The target is a VapC family toxin from a type II toxin-antitoxin system of Acidobacteriota. Its sequence is: MNQIFYADSSVLVKRHVSEIGSAWFQNLLLPASNNSIITAKLSIVEVFSAFNRRKREAKISQIDYNDFAKDFSTISNNEYLILELSDLIIVESNRLLETHPLRAGDAIQLATAIYARNMLRNSRLPFPIFLASDNKLLDAAVAEGFTTDNPNLHP

The starting design is a 68-residue minibinder: EEEITEEDFNALLNSFDLPHAVLFLKKIGKIMPKQVLKLLLNYIKKTKDKEQKKKFKEVAKEIKEALQ

The two are predicted to dock like this:
Amino acid sequence: MNQIFYADSSVLVKRHVSEIGSAWFQNLLLPASNNSIITAKLSIVEVFSAFNRRKREAKISQIDYNDFAKDFSTISNNEYLILELSDLIIVESNRLLETHPLRAGDAIQLATAIYARNMLRNSRLPFPIFLASDNKLLDAAVAEGFTTDNPNLHP
Amino acid sequence: EEEITEEDFNALLNSFDLPHAVLFLKKIGKIMPKQVLKLLLNYIKKTKDKEQKKKFKEVAKEIKEALQ
């Protein structure tokens, strides 16, 4: 069965940096699954930021960083469905910030997921499952009507 | 009976840059190949960008072949 997921940047990092939920997320993306990942353009910058932070904190080596950055760039170009930031997503982000205790980046992630769901709902395709590791973001996604999952719950 | 409107298809397709629009078309074309092919061919008739037109024609060909 083809599943559609929306993944925020913290989830995308788990494909490259070995941590809780990495094996689970990597298994979701095996070619035989035929699953799709949708994410926001913002995620490109946030994943790159996360790799650099881990390198500065000596949690990954320079060699690891080079490999992760290369792999992420390839996967972003060849696998992930990356939505451009639009005025509609910005308007939705501002509504979410008024309604939920979110940081701006998290609001953009959720607003992008809402946009994708609305386009897929009108097309009657499967609704995206929202993947994130932050509880405030997950709570907001549930309140906005998403089925959610947290990779941190999958050791 | 699942159906995407031309308006919604075009809006979503326009929400990607060219490489990701191609990827989207390939993925959705596996799920609903006949509908996507029809919508894509109509989109191609209206597009003026040569590179976009070329890439989308290639995807349309792939979808046609998969329907065989």

The site centers on the target strand L81, I82 and L83. Around it lie target residues S76 to E79, the charged K41 and E84, a helix bearing Y115, M119 and S123, and a loop with R124 and L125. All structures and binding outcomes here come from computation, not measurement. Each mutant is made from, and compared with, the template, meaning the best design so far.

S15Y+L23R alters both of the binder's first two helices. S15 hydrogen-bonds to target Y115 and pairs backbones with target E84, while L23 lies against target N78, E79 and L81. The predicted interface is much less stable, and the mutant is dropped. It has no reliable placement on the target. Either larger side chain could be crowding its neighbors.

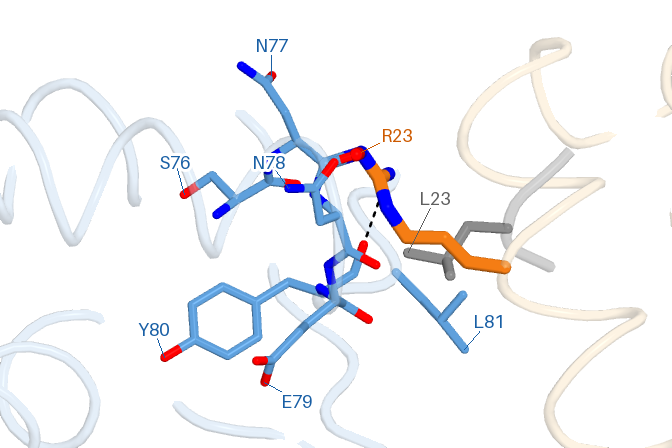
L23R beside target S76 to L81, with the old side chain gray, the new one orange and target residues blue. Only one of the repeated predictions is pictured each time, with dashes for its possible hydrogen bonds; the description keeps to bonds found in a majority of the models.

E1D+L12P+F16Q changes E1, which has a backbone hydrogen bond to target R124, L12, which rests on target M119, and F16, which covers the target strand. When modeled, the complex is strongly destabilized, so the template stays. No clear binding mode emerges. Proline may disrupt helix 1 and glutamine may cover the hydrophobic strand poorly, but the effects cannot be separated.

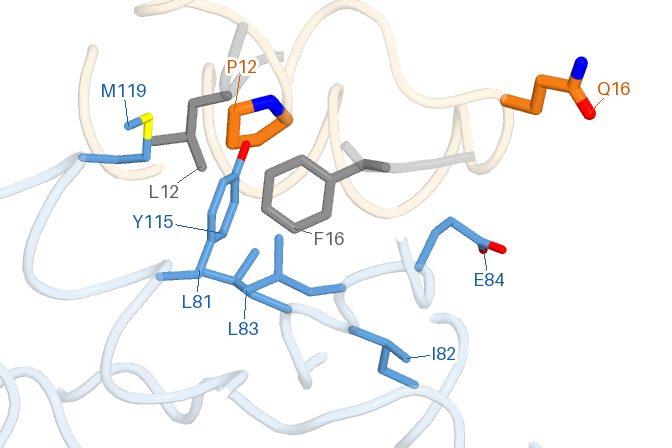
L12P and F16Q, laid onto the earlier design's pose, near target L81 to E84, Y115 and M119.

P19Q replaces a helix 2 proline that has no lasting contact with the target. If tested, this mutant should come out about level with the template, and it is not adopted. Q19 leans on target N77 and hydrogen-bonds to its backbone, while binder D8 and L12 pick up target M119 and L120, respectively. These extra contacts apparently add little.

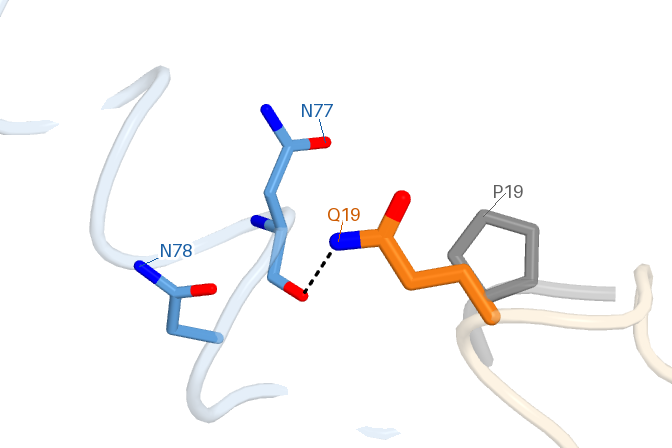
P19Q beside target N77 and N78.

E1S+Q52E changes the N-terminal residue, with its backbone hydrogen bond to target R124, and a helix 4 residue that does not engage the target. The model suggests that the pair leaves affinity higher than before, and this mutant becomes the template. Neither S1 nor E52 touches the target consistently, so the contacts do not explain the gain.

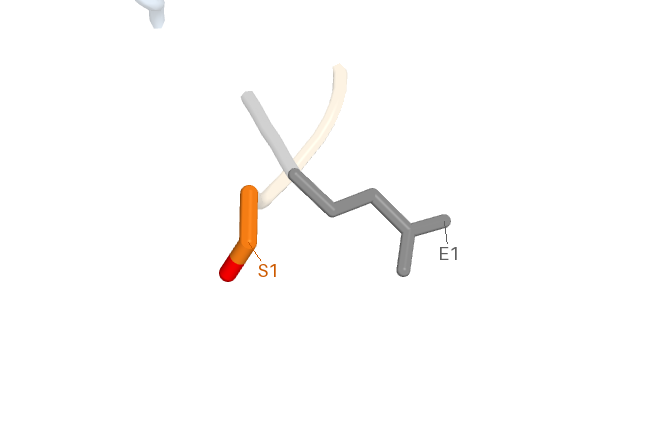
E1S, with no target residue near enough to be drawn.

I28L swaps one isomer for another in helix 2, where I28 sits against target L125. The predicted hold on the target is neither tighter nor looser, and the template keeps I28. Leucine meets the same target residue, which suggests that either branching pattern serves for this hydrophobic contact.

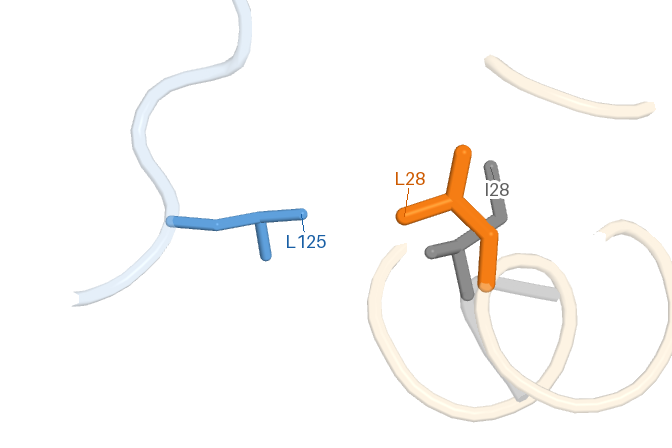
I28L beside target L125.

H20E replaces a helix 2 histidine that hydrogen-bonds to the backbone of target S76 and rests on target I82. With H20E introduced, predicted affinity falls sharply, and H20 stays. The mutant cannot be placed with confidence. Glutamate probably lacks both a hydrogen to donate to the backbone and a flat face to lay on the isoleucine.

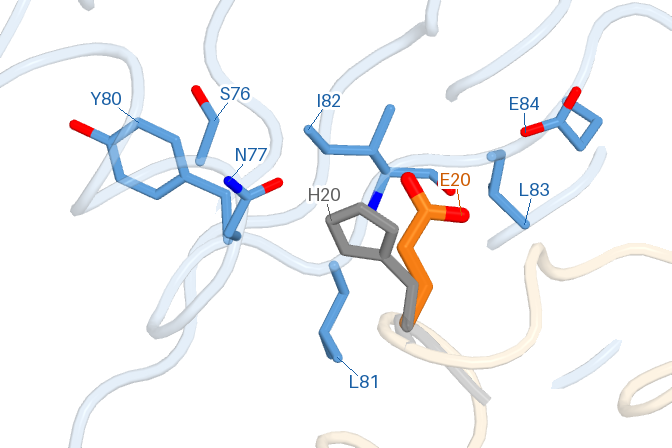
H20E, laid onto the earlier design's pose, near target S76, N77 and Y80 to E84.

P19K+H20Q+K27H changes three helix 2 residues: the unengaged P19, H20 at target S76 and I82, and K27, which lies along target L81. The modeled interface is far less stable, and none of the three is kept. The binder's position becomes uncertain. Losing the histidine is a plausible cause, given H20E, though the other replacements may contribute.

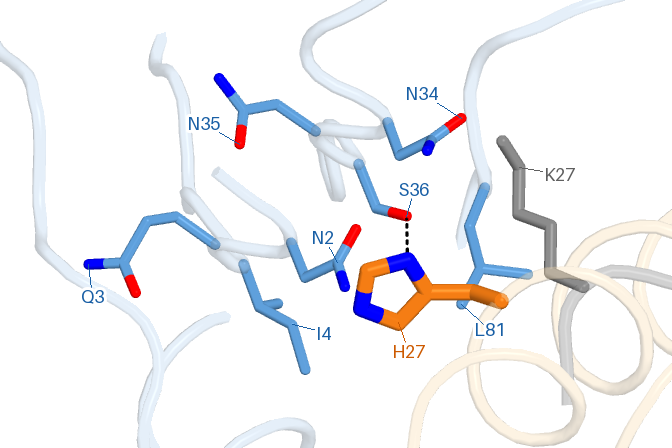
K27H near target N2 to I4, N34 to S36 and L81.

D17Y falls in the loop between the binder's first two helices, where D17 forms a salt bridge with target K41 and sits near the like-charged target E84. In the model, the complex is greatly destabilized, and the template is unchanged. No dependable bound arrangement appears. The salt bridge is necessarily gone, but the cause may instead be a bulky ring that this loop cannot accommodate.

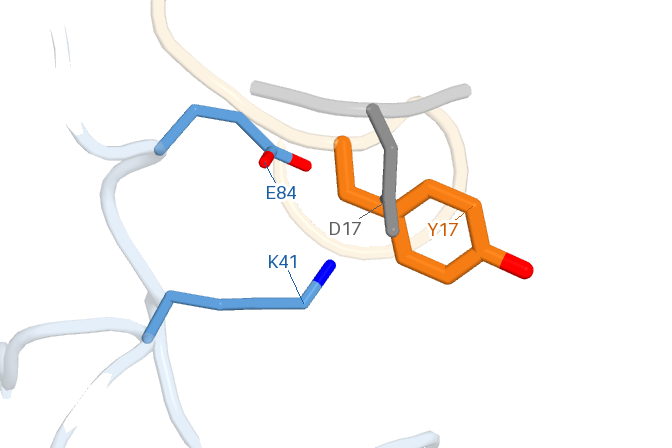
D17Y beside target K41 and E84.

S15M+F24Y+I31V changes S15, hydrogen-bonded to target Y115 and E84, F24, which grazes target L81, and I31, which rests on target L125. In a test, this mutant is expected to finish well behind the template, so it is set aside. M15 keeps the backbone pairing and contacts target L83, Y115 and M119, but loses the hydrogen bond to Y115. Y24 hydrogen-bonds to target S123, and V31 hardly reaches L125. Binder K27 gains target S36, while binder L23 leaves target L81. The new contacts seem not to repay the losses, though no single replacement can be blamed.

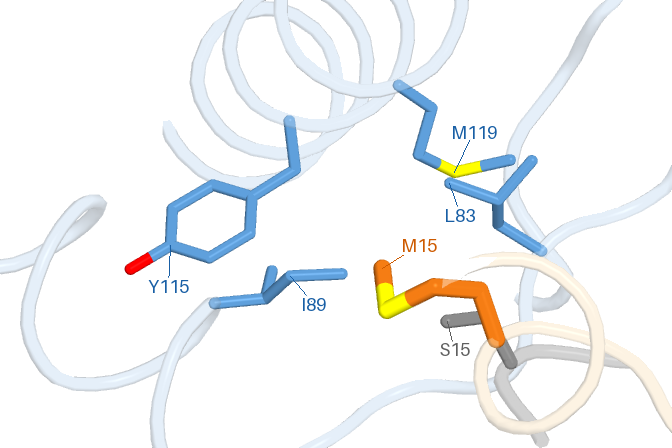
S15M among target L83, I89, Y115 and M119.

H20L puts an aliphatic side chain in place of the histidine at target S76 and I82. The model suggests much lower affinity than before, and the histidine is retained. The binder sits differently, with L20 against target L83 and M119. A leucine side chain cannot hydrogen-bond to S76, so that bond may help set the binder's orientation.

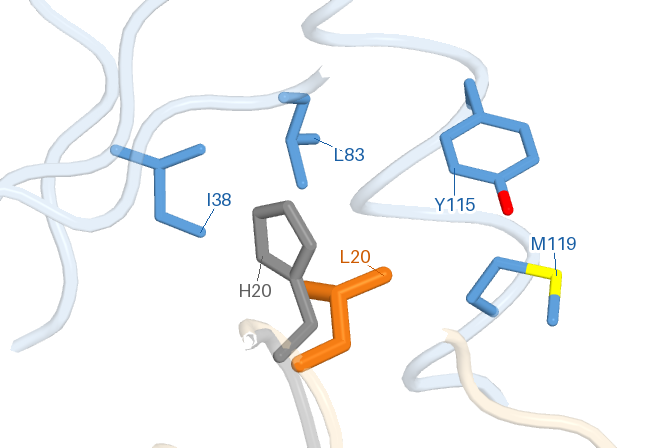
H20L, with the old binder laid onto the new pose, near target I38, L83, Y115 and M119.

L23A shortens the leucine that lies across target N78, E79 and L81. The computed hold on the target is far looser, and L23 stays. The mutant finds no well-defined position. A methyl group is probably too small to fill the space between helix 2 and this surface.

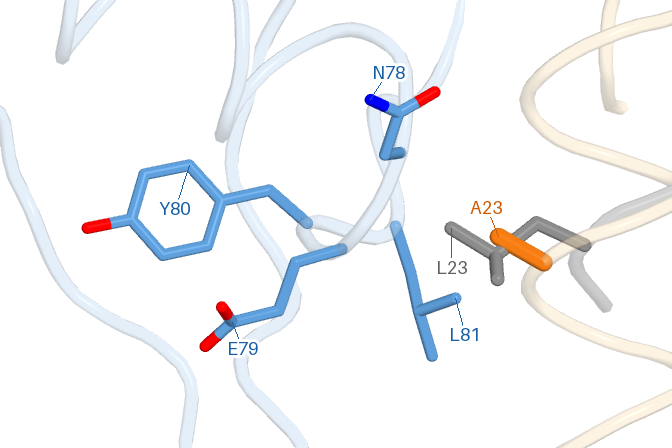
L23A beside target N78 to L81.

L23F+F24H changes the same leucine and its neighbor F24, which only brushes target L81. With both introduced, predicted affinity drops steeply, and neither is carried forward. The bound geometry is unresolved. A rigid ring may fit poorly where leucine sits, or the more polar H24 may disturb nearby packing.

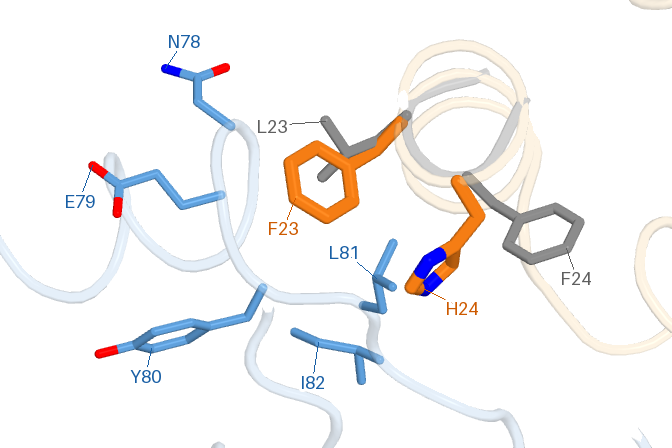
L23F and F24H, laid onto the earlier design's pose, near target N78 to I82.

L23Y+M32Y replaces L23, at target N78, E79 and L81, and the loop residue M32, which skims target R124. The predicted interface is much less stable, leaving the template as it is. There is no trustworthy complex to inspect. Every mutant lacking L23 fares badly, which hints at a need for leucine's size and shape, although only L23A isolates the position.

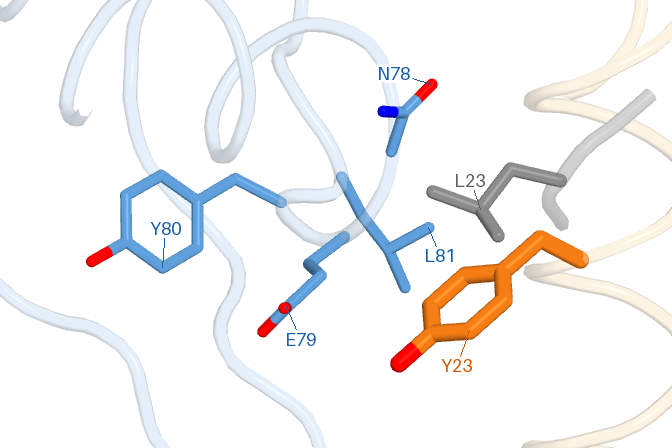
L23Y beside target N78 to L81.

K27L replaces the lysine lying along target L81. When it is modeled, the complex is severely destabilized, so K27 remains. The binder has no settled placement. Although lysine's partner is hydrophobic, leucine is no substitute, perhaps because the position needs a long, flexible chain or a charged tip.

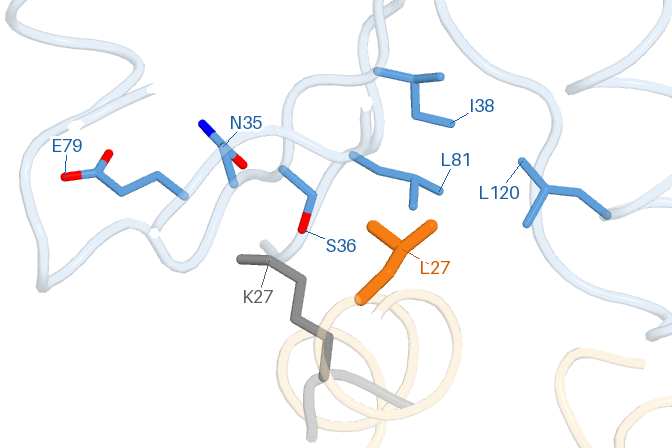
K27L near target N35, S36, I38, E79, L81 and L120.

L12A+P19Q+I28L changes L12 on target M119, the unengaged P19, and I28 on target L125. If tested, this mutant is predicted to come out ahead, and it becomes the template. A12 still meets target M119, Q19 contacts target N77 and hydrogen-bonds to its backbone, and L28 stays on target L125. Binder L23 loses target L81. P19Q and I28L are each neutral alone, which points to L12A or to the combination. A smaller side chain might let helix 1 settle more comfortably, but L12A is never tried by itself.

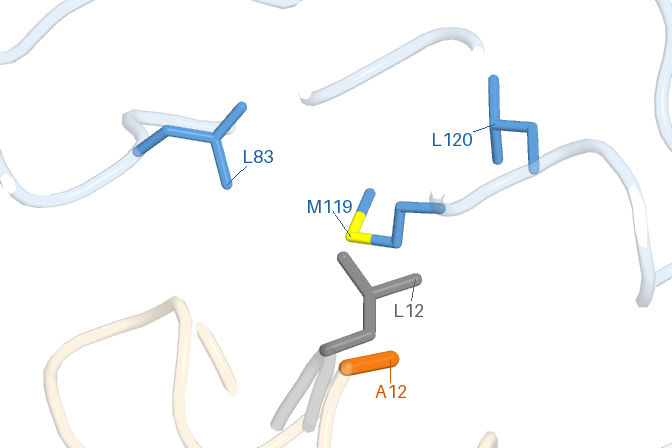
L12A near target L83, M119 and L120.

S1E restores the original N-terminal residue, where S1 now lightly touches target R124. The model leaves affinity about where it was, and S1 is kept. Glutamate makes the same glancing contact, so this side chain seems to matter little.

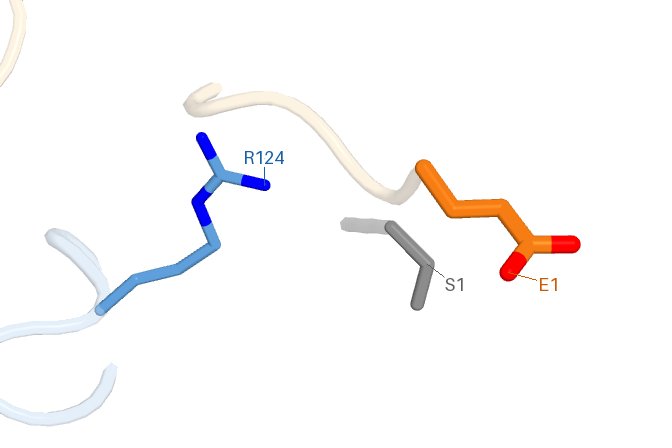
S1E beside target R124.

M32H replaces the methionine just past helix 2, which makes only faint contact with target S123 and R124. The predicted hold on the target is tighter, and this mutant becomes the template. H32 lies against target R124 and hydrogen-bonds to its backbone. Binder E3 gains a backbone hydrogen bond to that arginine, binder I4 also settles against it, and binder K27 reaches target M1. A ring able to both pack and hydrogen-bond plausibly secures this edge of the interface.

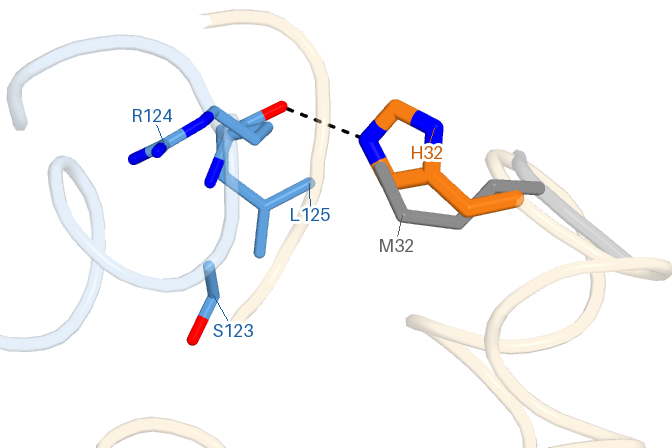
M32H beside target S123, R124 and L125.

H20Y puts a larger ring where histidine meets target S76 and I82. With H20Y introduced, computed affinity falls a long way, and the mutant is discarded. The binder shifts, bringing Y20 against target L83, Y115, A116 and M119. An aromatic ring alone appears insufficient, and histidine's size and hydrogen-bond geometry probably both count.

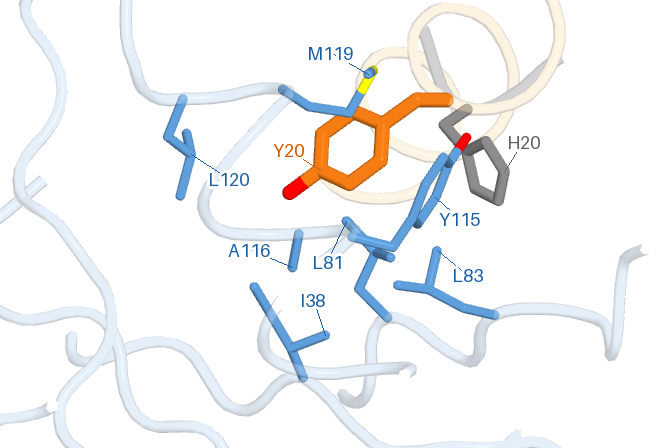
H20Y, with the old binder laid onto the new pose, near target residues including L83, Y115, A116 and M119.

D17S replaces the aspartate that pairs with target K41 near target E84. The modeled interface is about as stable as before, and the template keeps D17. S17 has no salt bridge and only grazes E84. Losing attraction to K41 may be offset by losing repulsion from E84, which would make bulk the likelier problem with D17Y.

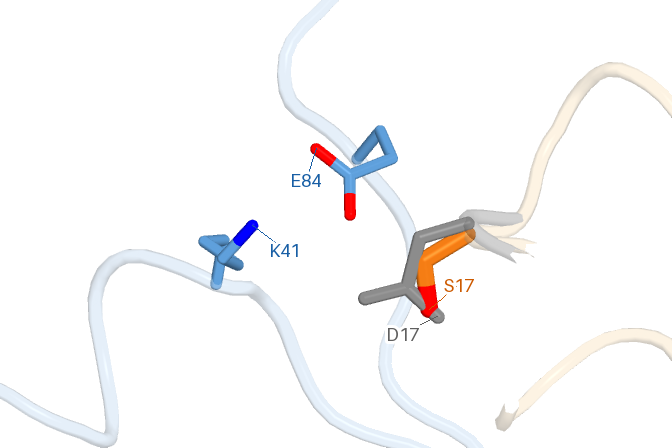
D17S beside target K41 and E84.

The best design overall is E1S+L12A+P19Q+I28L+M32H+Q52E, which has a confidently modeled interface and is predicted to bind far better than the starting design. Its sequence is: SEEITEEDFNAALNSFDLQHAVLFLKKLGKIHPKQVLKLLLNYIKKTKDKEEKKKFKEVAKEIKEALQ

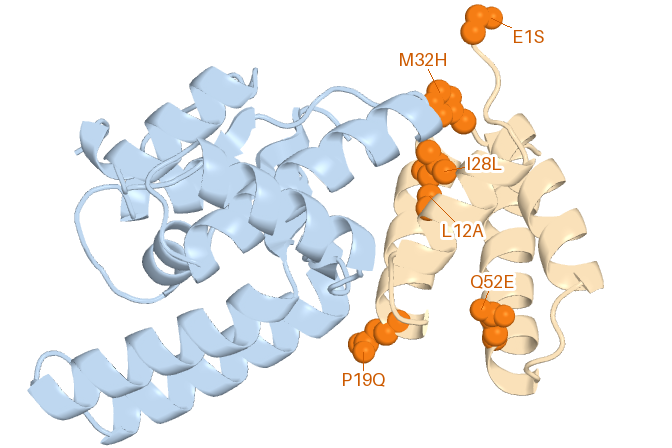
The whole final complex, with the target pale blue, the binder pale orange and side chains that differ from the start as orange spheres.

The predictions favor a binder whose helix 2 presents histidine at 20 to target S76 and I82, leucine at 23 to target N78 and E79, and lysine at 27 to target L81 and M1. Binder S15, hydrogen-bonded to target Y115 and E84, and binder F16, on the target strand, also look worth keeping, though they are changed only alongside other residues. The same holds for binder F24 and I31, which surround target L125 together with leucine or isoleucine at 28.

At the edges, the predictions favor histidine at binder position 32 against target R124 and, at least in combination, alanine at 12 against target M119 with glutamine at 19 against target N77. Binder position 17 suits a small polar side chain, charged or not, and position 1 accepts serine or glutamate. The predictions argue against tyrosine at 17, leucine at 27, and every replacement tried at 20 or 23.